# Fitting a minibinder to a helix-turn-helix protein

A phenylalanine sits beside a tryptophan on one helix of our target, a helix-turn-helix domain-containing protein from Gammaproteobacteria. Nearby strands and loops complete the site, which a 63-residue minibinder meets with its first and third helices.

Target sequence: MIQYIKLNNTNQIQINDSGKGVYYALIWFWKGRKTKISYGELSDKSGVSDHGIRFWLRALRNIGVIDIDDESHYLSFTLKHIERDNVEFIYSNF

Starting binder: SDAPVAAAFQEYFAKFDGMSDEQLRGFLRWLKEMSQDESLSPELRAYLQKQHDFIYEMYRDYL

The predicted pose of the binder on its target:
């Protein structure tokens, strides 16, 4: 079974447990009203390496789950559509 | 056949974001080679090419 994160019927990408961890960490910071965070903070909360953080942030931005604006040591983010429950995790054959 | 290649991809994809640079280059090369392997179904080849492009684009500046 292959895991996907889905934004709509046509916007989905394959995701692994690290990618889910990054997404859930962003949710946690968002609910705590902290939307400017360091990469270190995100890595600590998600349990994902710096390489994985950068990969999954770019992937989540590209599919439209988040908007991000990053600087040298910090990123500022907005979770698009979180209150509308438009993000799903699905499992499928490839 | 498709099944061993699909299983190998799932194993690699589960942990690719923890690979060393050398391991990641090997994974990307494998994806490209498999996407061109005529013993695999056209559907699997297209899927692997899409995954190659997805990962390559994210790591292009680091490789």
């Amino acid at each position: 079974m292959i895991q996907y994160i889905k934004l709509n019927n046509t916007n989905q990408i394959q995701i692994n447990d690290s990618g889910k961890g990054v997404y859930y960490a962003l949710i946690w910071f968002w609910k705590g009203r902290k939307t400017k965070i360091s990469y270190g903070e995100l890595s600590d909360k998600s349990g994902v390496s710096d390489h994985g953080i950068r990969f999954w942030l770019r992937a989540l931005r590209n599919i439209g789950v988040i908007d991000i604006d990053d600087e040298s040591h910090y990123l500022s983010f907005t979770l698009k559509h979180i209150e509308r429950d438009n993000v799903e995790f699905i499992y499928s054959n490839f | 056949s498709d099944a061993p290649v699909a299983a190998a991809f799932q194993e690699y994809f589960a942990k690719f974001d923890g690979m060393s640079d050398e391991q990641l280059r090997g994974f990307l090369r494998w994806l490209k080679e498999m996407s061109q392997d005529e013993s695999l179904s056209p559907e699997l080849r297209a899927y692997l090419q899409k995954q190659h492009d997805f990962i390559y684009e994210m790591y292009r500046d680091y490789l």

Every structure here is predicted, and every effect on binding is computed rather than measured. Each design applies edits to the current lead, the best binder so far, and is compared with it.

## 1. What does p.Phe13Tyr + p.Phe54Arg do?

Binder Phe13, on helix 1, nestles among target Gln14, Ile15, Asn16 and Trp56. Binder Phe54, on helix 3, covers target Ile13, Phe55 and Ala59.

The result is a predicted loss, with no reliable placement of the binder. Burying a new hydroxyl or a charge is probably costly, though either edit could be responsible.

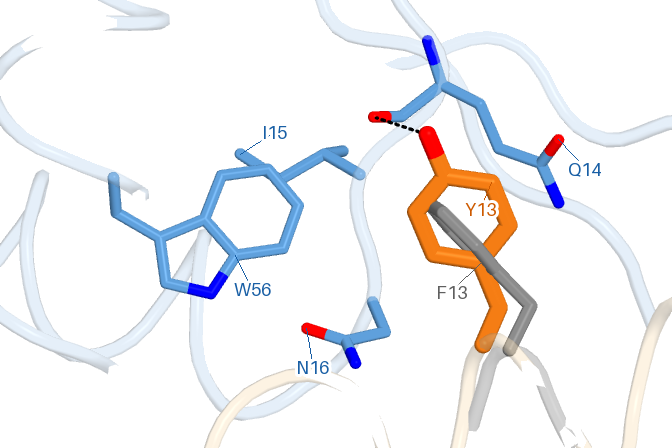
The p.Phe13Tyr edit, with the old side chain gray, the new one orange, and target Gln14, Ile15, Asn16 and Trp56 blue. Each close-up shows one of several predicted models, with close polar atoms joined by dashes; the discussion ignores those that don't recur across predictions.

## 2. How does p.Tyr62Gln fare?

Near the end of helix 3, binder Tyr62 only grazes target Arg54.

Predicted binding is essentially unchanged. The glutamine brushes target His51 and Arg58, and some contacts shift elsewhere. One marginal contact seems about as useful as another, and the starting binder remains the current lead.

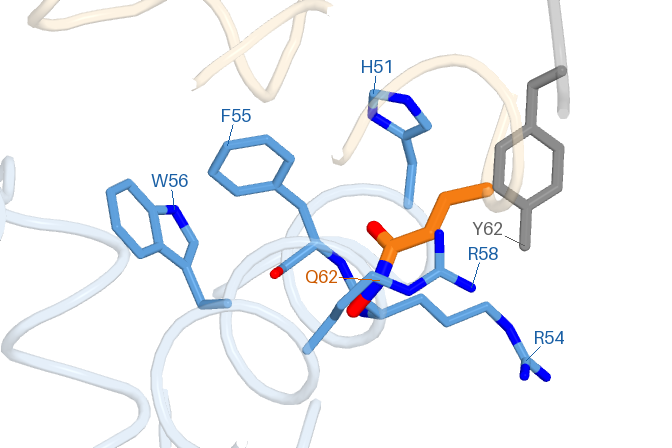
The p.Tyr62Gln edit near target His51, Arg54 and Arg58, with the old binder laid onto the new pose.

## 3. What follows from p.Gln51His + p.Ile55Trp?

On helix 3, binder Gln51 just reaches target Gln14, while binder Ile55 rests against target Phe55.

Together the edits bring a predicted loss. The binder's position becomes uncertain, perhaps because the bulkier rings crowd this face of the helix.

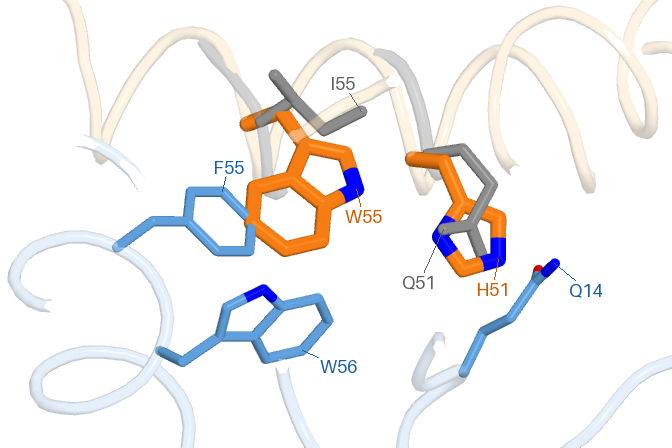
The p.Gln51His + p.Ile55Trp variant laid onto the earlier pose, beside target Gln14, Phe55 and Trp56.

## 4. What happens with p.Gln10Lys + p.Phe16His?

Binder Gln10 lies against target Ile2, and binder Phe16 meets the target's aromatic pair, Phe55 and Trp56.

The prediction comes out about level, so neither edit is kept. Lysine still reaches target Ile2, while histidine touches only Phe55 of the pair. Changes elsewhere, including a new salt bridge from binder Asp61 to target Arg58, may balance what is given up.

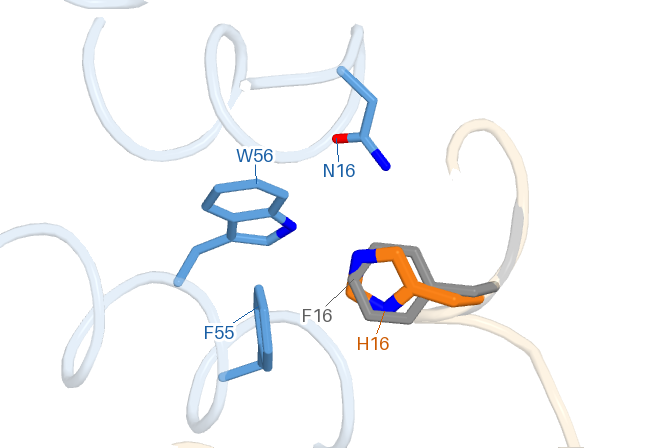
The p.Phe16His edit with target Asn16, Phe55 and Trp56.

## 5. How does p.Asp17Ser + p.Glu43Asp compare?

Binder Asp17 hydrogen-bonds to target Asn16, Ser18 and Trp56 and has a backbone hydrogen bond with Ser49. Binder Glu43 skims target Phe94.

This is a predicted loss, and no convincing complex emerges. Serine is shorter than aspartate and uncharged, so a broken polar network is the likelier cause, although the edits are not tested separately.

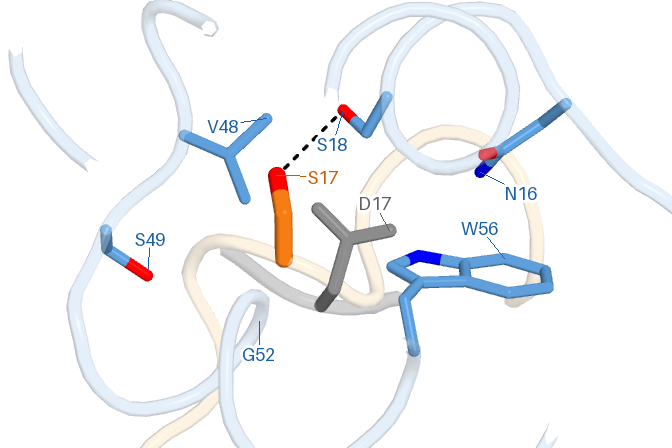
The p.Asp17Ser edit among target Asn16, Ser18, Ser49, Gly52 and Trp56.

## 6. What does p.Ala6Leu change?

Binder Ala6, early in helix 1, makes no lasting contact with the target.

A large predicted gain follows, and this design becomes the current lead. Leucine reaches Phe94, the target's last residue, and probably buries hydrophobic surface that alanine's methyl group leaves open. Farther away, binder Asp61 forms a salt bridge with target Arg58, and binder Tyr62 settles against target Arg54.

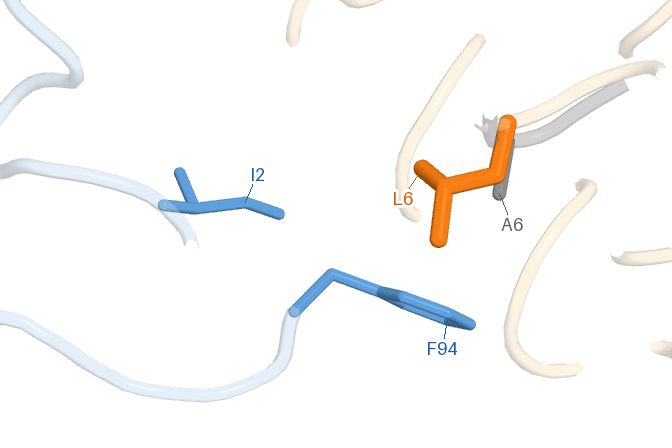
The p.Ala6Leu edit beside target Ile2 and Phe94.

## 7. Where does p.Phe16His + p.Gln51Asn land?

Binder Phe16 still contacts target Phe55 and Trp56, and binder Gln51 lightly touches target Gln14.

The pair yields a predicted gain, and both edits join the current lead. Histidine keeps only the contact with target Phe55, asparagine still just grazes target Gln14, and binder Ile55 slips off target Phe55. These contacts do not explain the improvement.

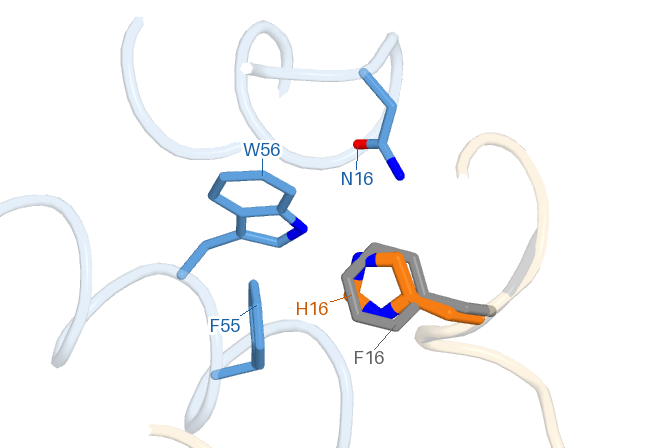
The p.Phe16His edit facing target Asn16, Phe55 and Trp56.

## 8. What is the effect of p.His16Trp?

Binder His16 now leans on the ring of target Phe55.

The predicted loss is large, and the binder has no dependable pose. Since phenylalanine and histidine both fit here, tryptophan's fused rings are plausibly too big for the space.

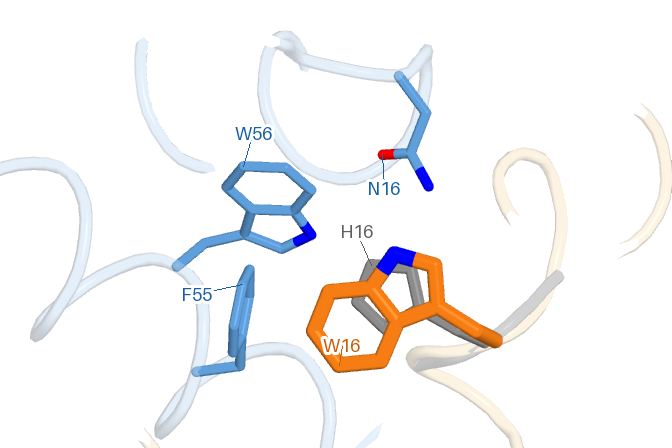
The p.His16Trp edit near target Asn16, Phe55 and Trp56.

## 9. How does p.Ala14Val + p.Tyr62Ile fare?

Binder Ala14 brushes target Asn16, while binder Tyr62 lies against target His51 and Arg54.

This design suffers a large predicted loss. Binder Val14 makes a backbone hydrogen bond with target Asn16, but binder Ile62 retains only target His51. The missing arginine contact may matter, as may placing side chains branched close to the backbone in helices.

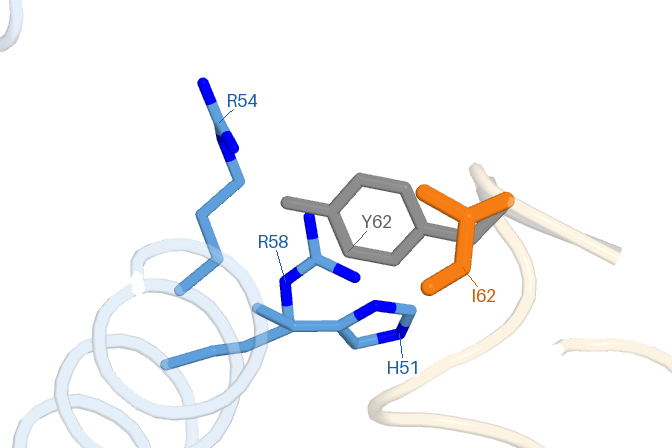
The p.Tyr62Ile edit with target His51, Arg54 and Arg58.

## 10. What comes of p.Gln10Lys + p.His16Phe?

Binder Gln10 touches target Ile2 and hydrogen-bonds to the backbone of target Met1. Binder His16 contacts target Phe55.

There is no appreciable predicted change, and the current lead stands. Lysine stays on target Ile2, and phenylalanine regains target Trp56 as binder Phe13 loses it. Either ring appears acceptable at binder position 16, which hints, without proof, that binder Asn51 contributes to the gain in design 7.

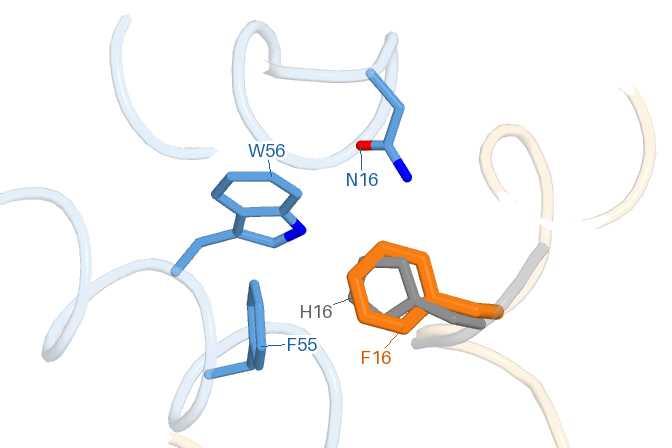
The p.His16Phe edit beside target Asn16, Phe55 and Trp56.

## 11. What does p.Phe13Arg + p.Met58Ile do?

Binder Phe13 fits between target Trp56 and the stretch from Gln14 to Asn16. Binder Met58 lies across target Phe55, Arg58 and Ala59.

A large predicted loss results, leaving the complex poorly defined. Arginine puts a charge where a nonpolar ring sat, and isoleucine lacks methionine's flexible reach. Either could spoil the fit.

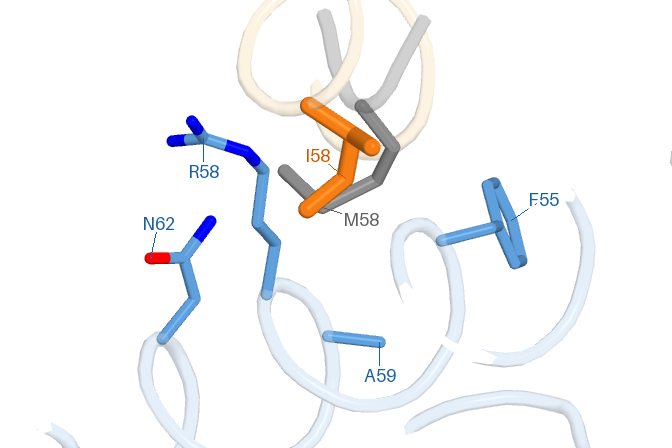
The p.Met58Ile edit among target Phe55, Arg58, Ala59 and Asn62.

## 12. How does p.Ala14His + p.Leu44Val compare?

Binder Ala14 has only a glancing contact with target Asn16, and binder Leu44 presses against target Phe94.

The outcome is a predicted loss. Histidine picks up the target's Asp17, and valine still meets target Phe94. The shorter valine might cover that ring less well, but the contacts give no clear explanation.

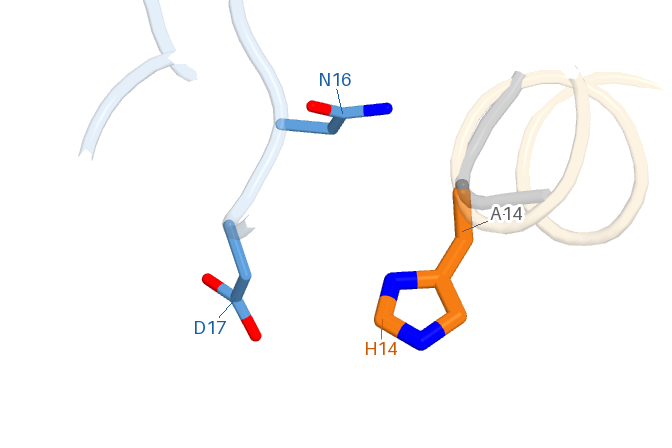
The p.Ala14His edit next to target Asn16 and Asp17.

## 13. What happens with p.Asn51Arg?

Binder Asn51 sits just within reach of target Gln14.

This single edit causes a large predicted loss. Arginine makes only faint contact with target Tyr4 and Gln14. Its long, charged side chain may have neither room nor a partner here, so even a lightly engaged position can be selective.

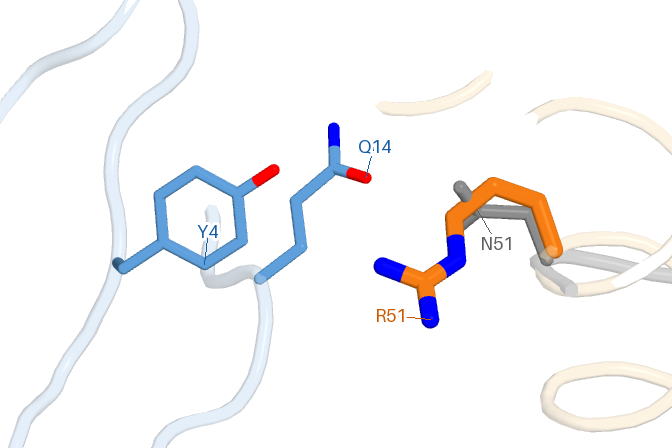
The p.Asn51Arg edit with target Tyr4 and Gln14.

## 14. What does p.Phe54Ala change?

Binder Phe54 spans Ile13 on a target strand and Phe55 and Ala59 on a target helix.

Removing the ring gives a predicted loss. Alanine holds none of those contacts and presumably leaves a hydrophobic gap. The loss in design 1, which includes arginine here, is consistent with a need for a large nonpolar group.

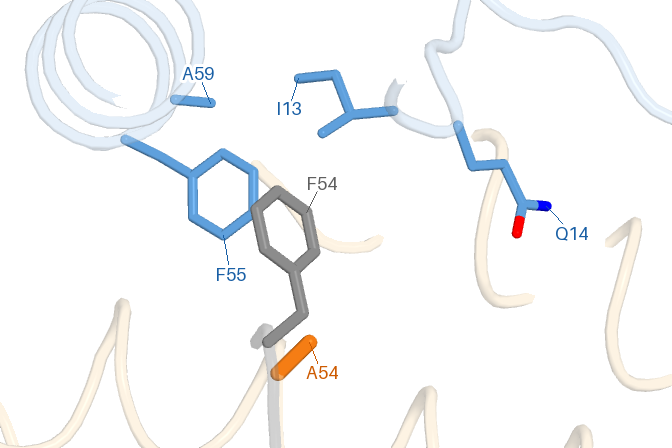
The p.Phe54Ala edit near target Ile13, Gln14, Phe55 and Ala59.

## 15. Where does p.Asp17Val + p.Tyr59Trp land?

Binder Asp17 maintains its hydrogen bonds with target Asn16, Ser18, Ser49 and Trp56. Binder Tyr59 rests on target Phe55.

The design shows a large predicted loss and finds no trustworthy binding arrangement. Valine's side chain cannot hydrogen-bond, which again points toward the aspartate's network, though the bulkier tryptophan may share the blame.

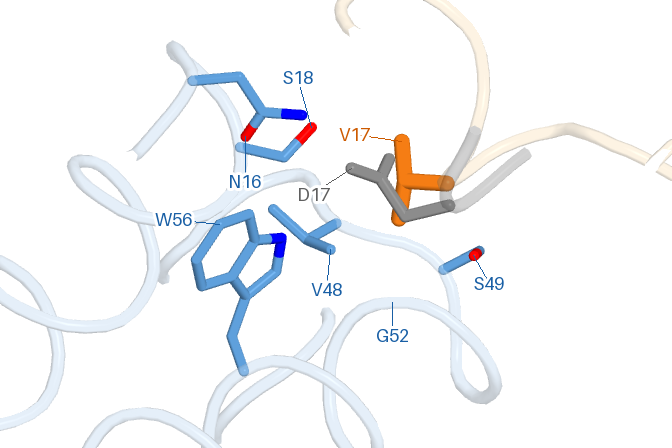
The p.Asp17Val edit laid onto the earlier pose, among target Asn16, Ser18, Ser49 and Trp56.

## 16. What follows from p.Tyr12Gly + p.Tyr59Ser?

Binder Tyr12 has no consistent partner on the target, whereas binder Tyr59 contacts target Phe55.

The answer is a predicted gain, and both edits pass into the current lead. Glycine stays off the target, and serine still touches target Phe55. Binder Ile55 returns to that ring, binder Phe54 reaches target Trp56, and binder Ala14 adds a backbone hydrogen bond with target Asn16, although the bond to target Met1 disappears. Less bulk may let the helices seat more closely, but neither edit can take sole credit.

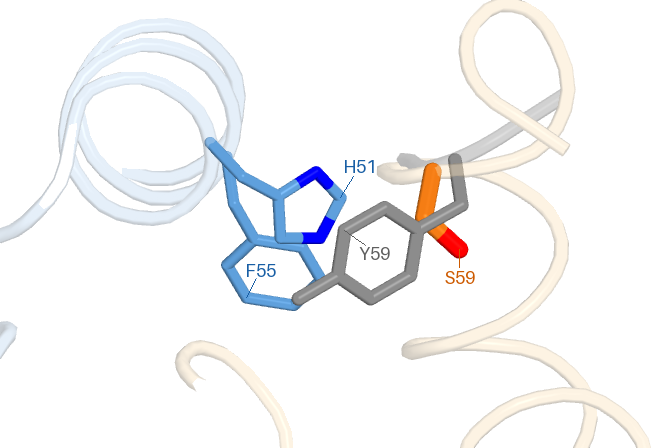
The p.Tyr59Ser edit beside target His51 and Phe55.

## 17. What is the effect of p.Phe9Arg?

Binder Phe9, on helix 1, lies against Gln14 on a target strand.

The swap produces a large predicted loss, with the binder's placement unresolved. The ring probably offers the glutamine a flat surface, and it may also support the binder's own helix packing. A flexible, charged arginine would be a poor substitute.

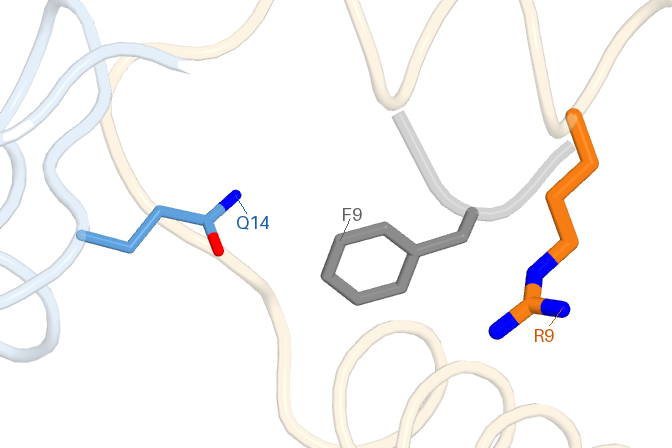
The p.Phe9Arg variant laid onto the earlier pose, next to target Gln14.

## 18. How does p.Glu57Gln + p.Ser59Ile fare?

Binder Glu57 has a backbone hydrogen bond with target Arg58, and binder Ser59 touches target Phe55.

These edits add up to a predicted loss. Isoleucine keeps the ring contact, but glutamine has no stable partner and binder Met58 loses target Asn62. Removing a negative charge near the arginine, or adding a branched side chain, could shift the end of helix 3.

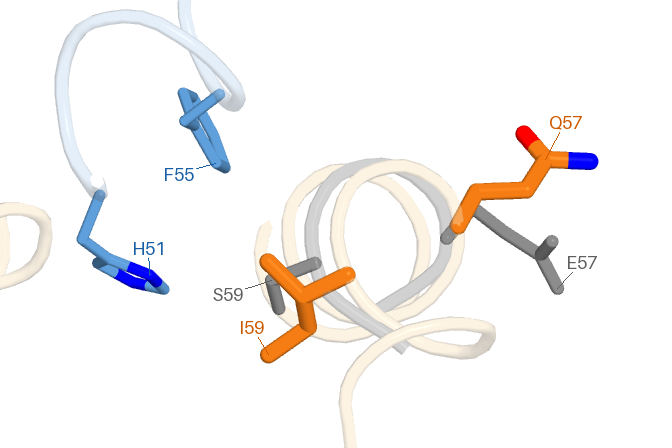
The p.Glu57Gln + p.Ser59Ile edits with target His51 and Phe55.

## 19. What does p.His16Asn do?

In the current lead, binder His16 sits against target Phe55.

Here the predicted loss is large. Asparagine trades that contact for a hydrogen bond to the target's Asn16, and binder Asp17 and Phe54 both lose their links to target Trp56. Taken with the other variants, this suggests the position needs a single aromatic ring, with asparagine offering too little surface and tryptophan too much bulk.

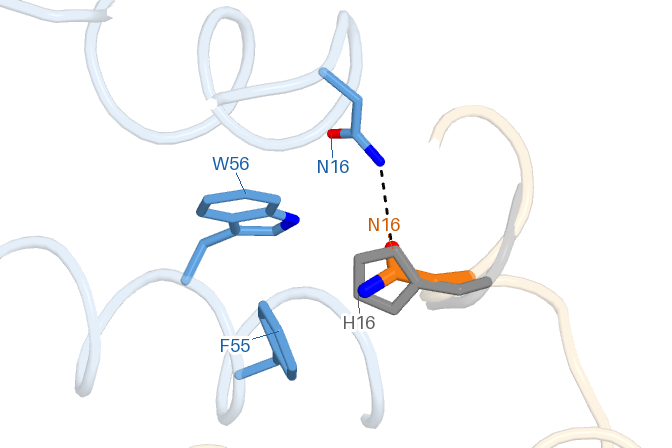
The p.His16Asn edit near target Asn16, Phe55 and Trp56.

## What does this target want from a binder?

The best of the series is design 16, a large predicted gain over the start. It carries p.Ala6Leu + p.Tyr12Gly + p.Phe16His + p.Gln51Asn + p.Tyr59Ser, and its interface is modelled with confidence.

Final binder: SDAPVLAAFQEGFAKHDGMSDEQLRGFLRWLKEMSQDESLSPELRAYLQKNHDFIYEMSRDYL

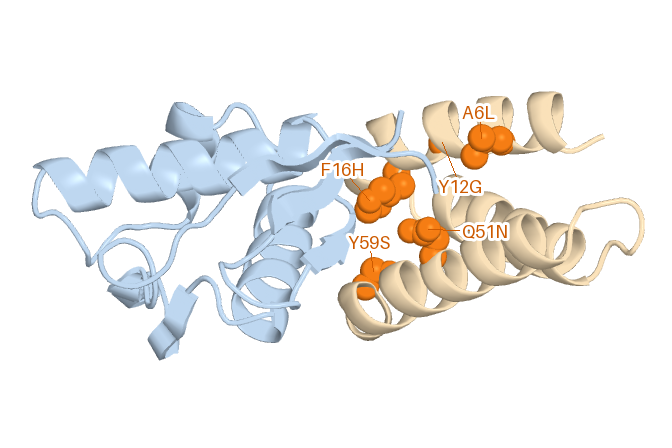
The whole final complex, with the target pale blue, the binder pale orange and side chains that differ from the start as orange spheres.

The predictions favor broad hydrophobic coverage. Binder Phe13, Phe54, Ile55 and Met58 gather around the target's Phe55 and Trp56, while binder Phe9 and Tyr47 cover target Gln14. Binder Leu6, Leu44 and Tyr47 meet target Phe94, and leucine at position 6 is the only edit to give a predicted gain on its own.

Around that core, they favor well-placed polar groups. Binder Asp17 ties together target Asn16, Ser18, Ser49 and Trp56, and both designs that replace it lose ground, though each carries another edit. In the final model, compact binder Asn51 hydrogen-bonds to target Gln14, binder Asp61 pairs with target Arg58, and binder Tyr62 rests on target His51 and Arg54.

Size appears to matter too. The predictions favor histidine or phenylalanine at binder position 16, and small residues at 12 and 59 when introduced together. They argue against arginine at binder positions 9 and 51, tryptophan or asparagine at 16, and removing the ring at 54.